# Fitting a nanobody to an EthD domain-containing protein

The surface this binder covers on its target, an EthD domain-containing protein, is built from helices, strands and loops. A helical stretch presents W86, F89, V90, L93 and S94, and a strand adds V116 and F118. Alongside these mostly nonpolar residues lie L15 and D17 in a loop, and a more charged region around R102, E105 and P111.

Target sequence: MVGPDGPAPVEGEGLGDGPVRLIAFVKRREGTTREEFLEHWRDRHGPLIRDTPGLARHIERYEQMAARPGDRSGWDGVAVQQFRSWSDFVGLLSDPAAAAMRADEEAFLDPASTKVVFTADRVVVIGDDALTSDVEMTLDEPVTPLDELSPEGGREPRERSR

Starting binder sequence: QVQLQESGGGLVQAGGSLRLSCAASGRTDDIFLMAWFRQTPGKEREFVAAIFWPDGSTLYADSVKGRLTISRGNAKNTVSLQMNVLKPDDTAVYYCAALVELGARFRFYWGQGTQVTVSS

Here is the predicted structure of the unmutated complex.
């Protein structure tokens, strides 16, 4: 069946259903110290999510990466959340428990300053891949020490030592 | 800051069809997706379908694939749910929802719901 310019458009073809990766850049709430922020994030917010079934069941991976002391970016940290599917992402945000998560965020984050990126498939250009199964990761040869790398000759792949 | 109004619910015979509609108003510029959920008494809200606003991509619950179709409506900021081959198990209150990105965070806004009843 062909329309004016070709086959009739397929209204909203279904998404590939995952995985979904969300990267959040966060700033601490005004009036909190870096130490108070890190303590709340690690010891209260993380466990809240982990220990609340309506939140945790939707999340495949949740990582917190604090900005280093002396970092000049203006961000206090990065969270990485991975979901097995868009259905799980939607499920997290639509769960009644999401209100408790949002309320806790307001205690230690500046929500208006949070920035979020949804990323597509990850491409690993250098280094070992994080595994979800044994078959997907094979550690190659150890990395060649820096003092033994070729000084010239264009780009040379890193050799892994071991 | 986003208001949602559903319409099109009602009583229908098993095997029949029904079309739900939802219009978003208010601060709609940052809608990330619009969706339909449903709820039966004594159970939690169940995701049905979503359409991502920037590109029109769709997502469906397994229980409704092939029978229900979400699409953008004719009016601005409107979504429709075409429901075909309805079963008694599809009886529920259907809620329109908008996931809005505000200041780089996401929050669902919900309509009041519209009843769909499928009689055998």
């Amino acid at each position: 069946m062909v329309g004016p310019d070709g086959p009739a458009p397929v209204e909203g073809e279904g998404l590939g259903d995952g995985p979904v990766r969300l990267i959040a850049f966060v700033k601490r709430r005004e009036g909190t110290t870096r130490e108070e922020f890190l303590e709340h994030w690690r010891d209260r917010h993380g466990p809240l999510i982990r220990d609340t079934p309506g939140l945790a069941r939707h999340i495949e991976r949740y990582e917190q990466m604090a900005a280093r002391p002396g970092d000049r970016s203006g961000w206090d940290g990065v969270a990485v959340q991975q979901f097995r599917s868009w259905s799980d992402f939607v499920g997290l945000l639509s769960d009644p428990a999401a209100a408790a998560m949002r309320a806790d965020e307001e205690a230690f984050l500046d929500p208006a300053s949070t920035k979020v990126v949804f990323t597509a498939d990850r491409v690993v250009v250098i280094g070992d891949d994080a595994l979800t199964s044994d078959v997907e990761m094979t550690l190659d040869e150890p990395v060649t020490p820096l003092d033994e790398l070729s000084p010239e000759g264009g780009r040379e792949p890193r050799e892994r030592s071991r | 800051q986003v208001q949602l109004q559903e319409s099109g619910g009602g009583l229908v015979q098993a095997g029949g069809s029904l079309r739900l509609s939802c219009a978003a108003s208010g601060r709609t510029d940052d809608i990330f997706l619009m969706a339909w959920f449903r709820q039966t008494p004594g159970k939690e809200r169940e995701f049905v379908a979503a359409i991502f606003w920037p590109d029109g991509s769709t997502l469906y619950a397994d229980s409704v694939k092939g029978r229900l179709t979400i699409s953008r409506g004719n009016a601005k900021n409107t979504v429709s749910l075409q429901m075909n081959v309805l079963k008694p198990d599809d009886t529920a209150v259907y809620y329109c929802a908008a996931l809005v990105e505000l200041g780089a965070r996401f929050r669902f806004y919900w309509g009041q719901g519209t009843q769909v009843t499928v009689s055998s």

The binder is a 120-residue nanobody, numbered sequentially rather than by an antibody scheme. It meets the target with its three binding loops, CDR1 to CDR3, and part of its framework. All structures and binding outcomes here are computer predictions, not measurements. Each mutant makes one swap in the running best, which at first is the starting design.

## CDR1 and the aromatic patch

The predicted binding outlook for F32R is strongly negative. In CDR1, the binder's F32 rests against the target's W86 and F118. With arginine there, no reliable bound arrangement emerges, plausibly because a charged group is a poor partner for those aromatic rings.

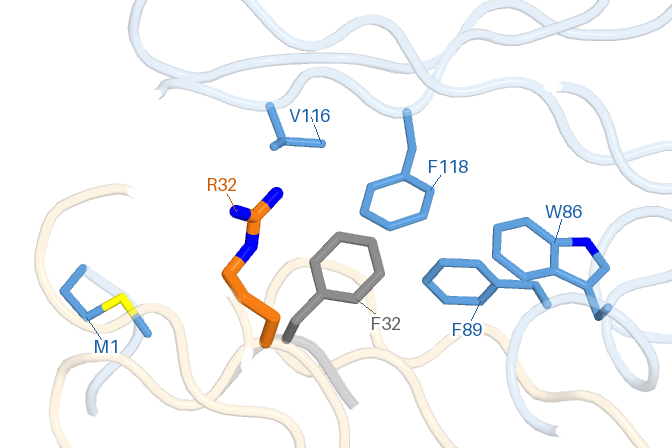
The F32R swap, with the old side chain in gray, the new one in orange, and target residues including W86, F89 and F118 in blue. Here and below, any dashes link polar atoms that lie close in one sampled model; the text counts only contacts that most of the models share.

In simulations of the complex, the F106L mutant is predicted to bind less favorably than the running best. The binder's F106, in CDR3, spans the target's L93, V116 and F118. Leucine keeps the strand contacts but loses L93, and the binder shifts, trading contacts elsewhere. The larger ring seems better able to bridge helix and strand.

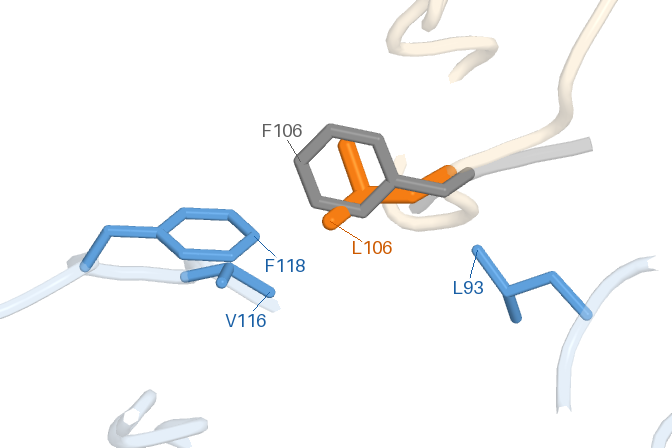
The F106L swap with target residues L93, V116 and F118.

If the binder takes F32I, its complex is predicted to form far less readily. Where phenylalanine lies on the target's W86 and F118, isoleucine leaves the binder without a dependable placement. Since arginine fares similarly, being nonpolar is apparently not enough, and the flat ring itself probably matters.

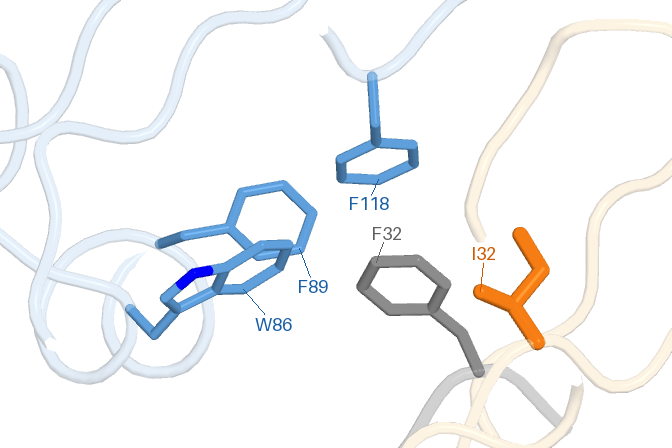
The F32I swap with target residues W86, F89 and F118.

For L33S, the computed outlook is sharply negative. The binder's L33, also in CDR1, only grazes the target's V90, yet the serine mutant cannot be placed with confidence. So light a contact does not explain the loss, though leucine may help support the binder's own loops.

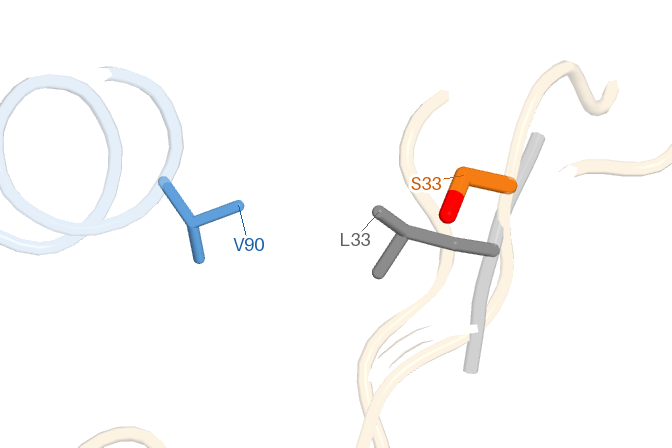
The L33S swap with target residue V90.

## CDR2 at the rim

The P54E mutant is predicted to bind more favorably and becomes the running best. Neither proline nor glutamate at this CDR2 position holds a lasting contact with the target, but the binder shifts and its L59 gains contact with the target's D17. The benefit looks indirect, perhaps arising because removing proline frees the loop's backbone.

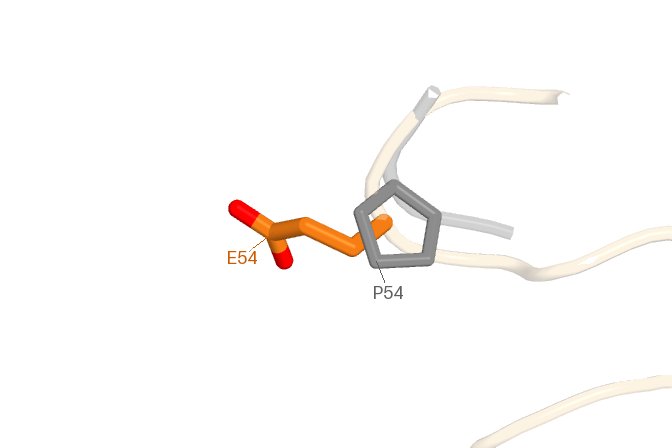
The P54E swap, with no target residue close enough to be drawn.

## Along the target's helices

With F108V, the complex is expected to form less readily. The binder's F108, in CDR3, covers the target's V90, L93 and S94, whereas valine reaches only V90 and L93. As the binder moves, its F37, F47 and L59 also lose touch with the target's S94, V90 and D17, respectively. The ring may help seat the whole binding face.

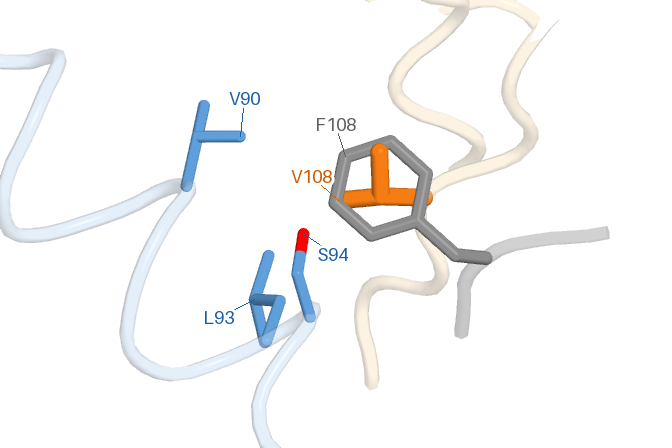
The F108V swap with target residues V90, L93 and S94.

The modelled outlook for R107G is strongly negative. The binder's R107, in CDR3, leans on the target's R102 although both are positive. Glycine removes that repulsion but also the contact, and the binder's F47 and R105 slip off the target's V90 and P111. Lost packing and a floppier backbone probably outweigh any electrostatic relief.

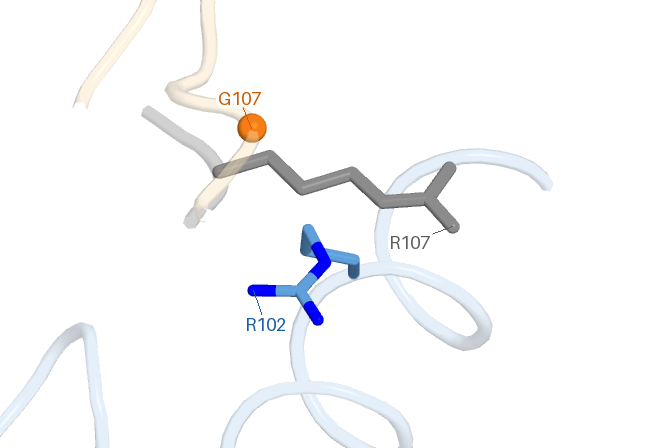
The R107G swap with target residue R102.

Simulated with the target, the L33M mutant is predicted to bind less favorably than the running best. Methionine presses on the target's V90, which leucine only brushes, so the added contact does not account for the result. Taken with serine, it suggests that leucine's particular size and branching suit this spot.

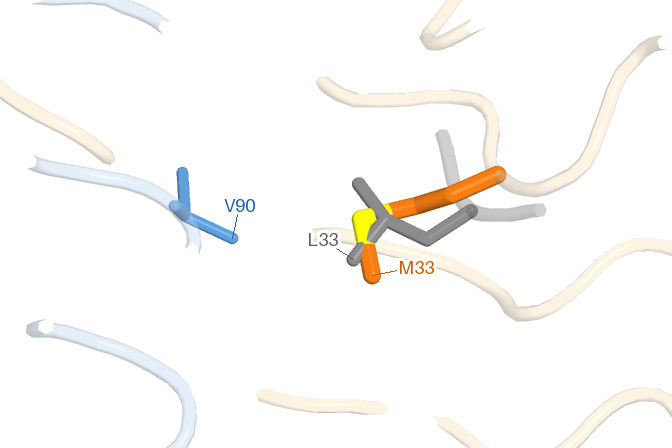
The L33M swap with target residue V90.

If the binder takes R107T, the complex is predicted to form more readily, and this swap joins P54E in the running best. Threonine still touches the target's R102, without bringing a like charge. In the adjusted complex, the binder's R105 also meets R102, and the backbone of its A104 gains a hydrogen bond to the target's T114. Unlike glycine, threonine appears to remove the repulsion while preserving the packing.

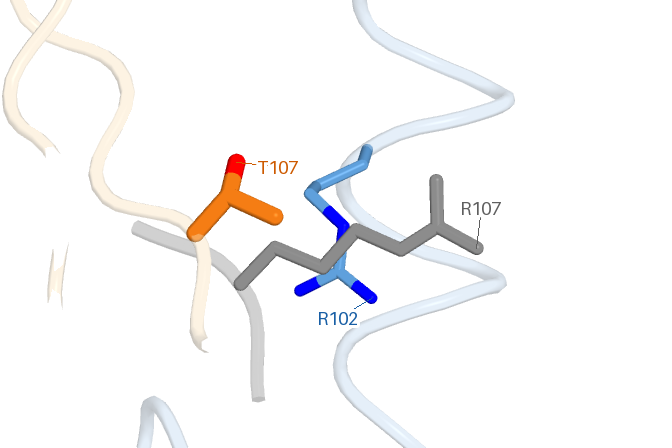
The R107T swap with target residue R102.

## CDR3 between helix and strand

The predicted outlook for L102I is neutral, so the running best keeps leucine. The binder's L102 sits against the target's A112, while isoleucine skims P111 after a shift in the binder's position. This site seems indifferent to the choice between these similar nonpolar side chains.

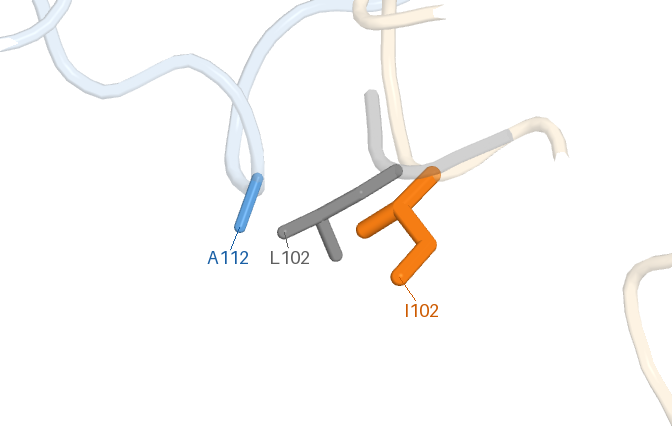
The L102I swap with target residue A112.

From simulations, the A104L mutant is expected to bind less favorably than the running best. Alanine's backbone hydrogen bond to the target's T114 gives way to one with the backbone of P111, and leucine nestles against both residues. However, the binder's R105 and T107 lose their packing against the target's R102. The extra bulk may gain local contact at the cost of displacing the loop.

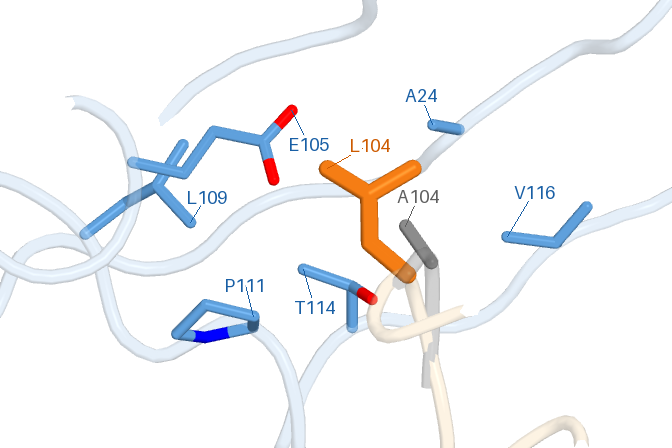
The A104L swap with target residues including P111, T114 and V116.

With L99Y, the complex is expected to form far less readily. Both side chains contact the target's L93, but the tyrosine mutant docks in a different arrangement. A likely reading is that the larger, hydroxyl-tipped ring does not fit the space leucine occupies.

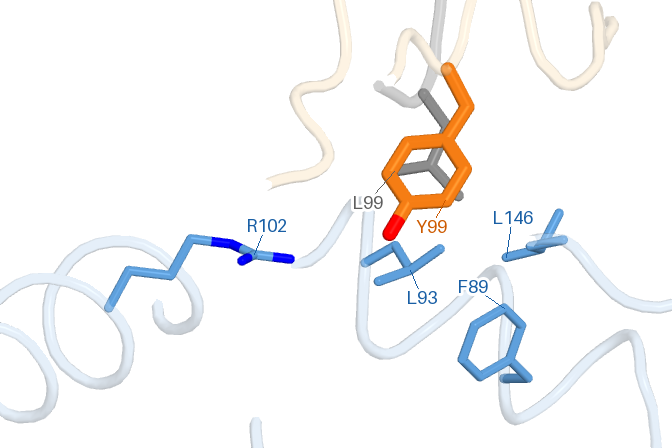
The L99Y swap with target residues including F89, L93 and R102.

For R105L, the computed outlook is positive, and the swap is carried forward with P54E and R107T. The binder's R105 forms salt bridges with the target's E105 and E106, hydrogen-bonds to the backbone of R102, and lies against R102 and P111. Leucine gives up the polar bonds and fits against the target's R102, E105 and P111. Charged residues have nonpolar stems, and covering these may be worth more than salt bridges that must compete with water.

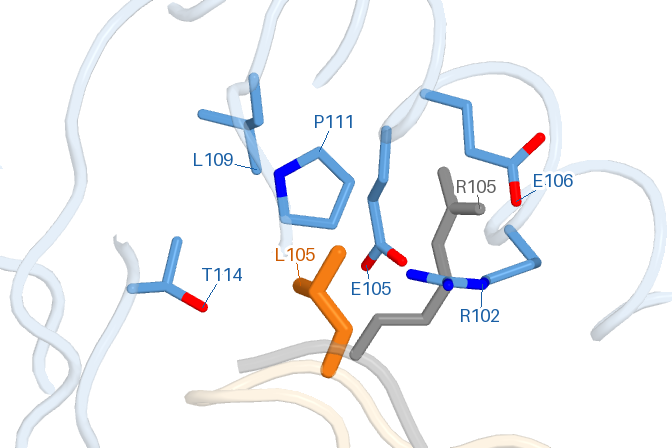
The R105L swap with target residues including R102, E105, E106 and P111.

The L105K mutant is predicted to bind far less favorably than the running best. Lysine stays on the target's R102 and makes a salt bridge with E106, but loses leucine's packing on E105 and P111. The hydrogen bond from the binder's A104 to the target's T114 also disappears. With both arginine and lysine trailing leucine, nonpolar fit seems to count for more here than charge pairing.

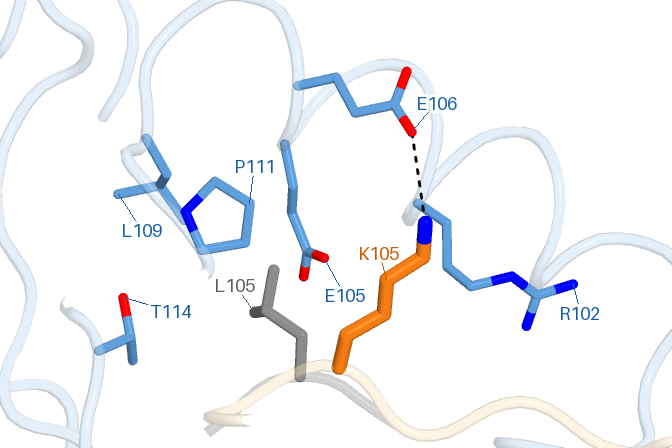
The L105K swap with target residues including R102, E105, E106 and P111.

If the binder takes G103H, the complex is predicted to form much less readily. The binder's G103 passes lightly over the target's P111, T114, K115 and V116. Histidine instead contacts the target's A112, and the binder's A104 loses its hydrogen bond to T114. Glycine's small size or backbone freedom probably lets the loop lie close to the target.

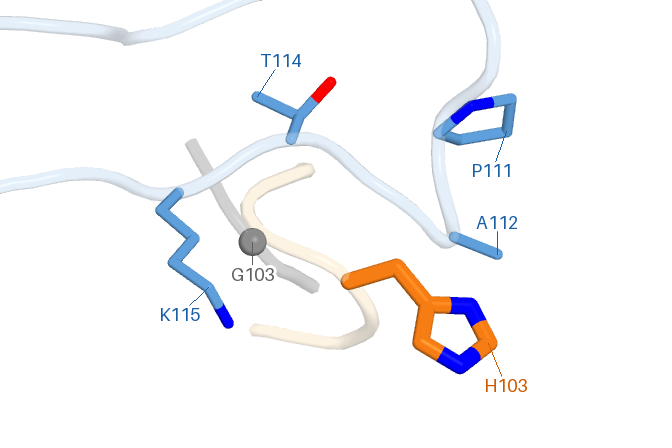
The G103H swap with target residues P111, A112, T114 and K115.

## The whole interface

The best design overall carries P54E, R105L and R107T. It is predicted to bind far better than the starting design, and its interface is modelled with confidence.

Final binder sequence: QVQLQESGGGLVQAGGSLRLSCAASGRTDDIFLMAWFRQTPGKEREFVAAIFWEDGSTLYADSVKGRLTISRGNAKNTVSLQMNVLKPDDTAVYYCAALVELGALFTFYWGQGTQVTVSS

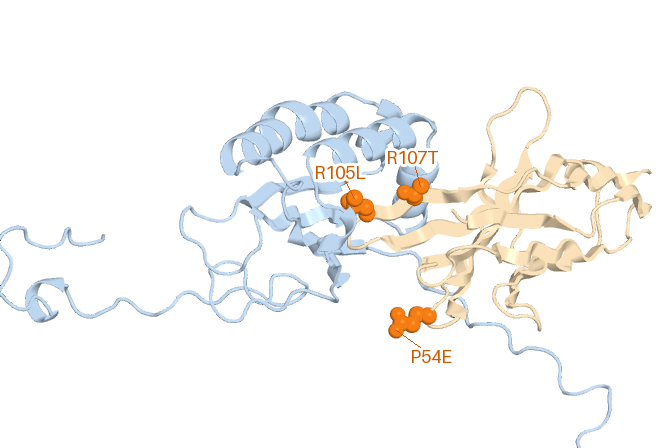
The final complex, with the target in pale blue, the binder in pale orange, and the side chains that differ from the start as orange spheres.

The predictions favor a binder that covers the target's nonpolar patch with aromatic rings: F32 on the target's W86 and F118, F106 across F89, L93, V116 and F118, and F108 along V90, L93 and S94. The binder's F37, F47, F52, L59 and W110 extend this surface, though no swap tests them. Leucine is preferred to the alternatives tried at binder positions 33 and 99, while 102 accepts leucine or isoleucine.

Near the target's R102, the predictions favor uncharged side chains that still make contact, with leucine at binder position 105 and threonine at 107. They also favor keeping the binder's G103 and A104 small, preserving the backbone hydrogen bond to the target's T114, and glutamate over proline at 54, apparently for an indirect reason. The things to avoid are replacing the tested aromatic rings, adding bulk at 99, 103 or 104, placing positive charge at 105 or 107, and stripping 107 of its side chain.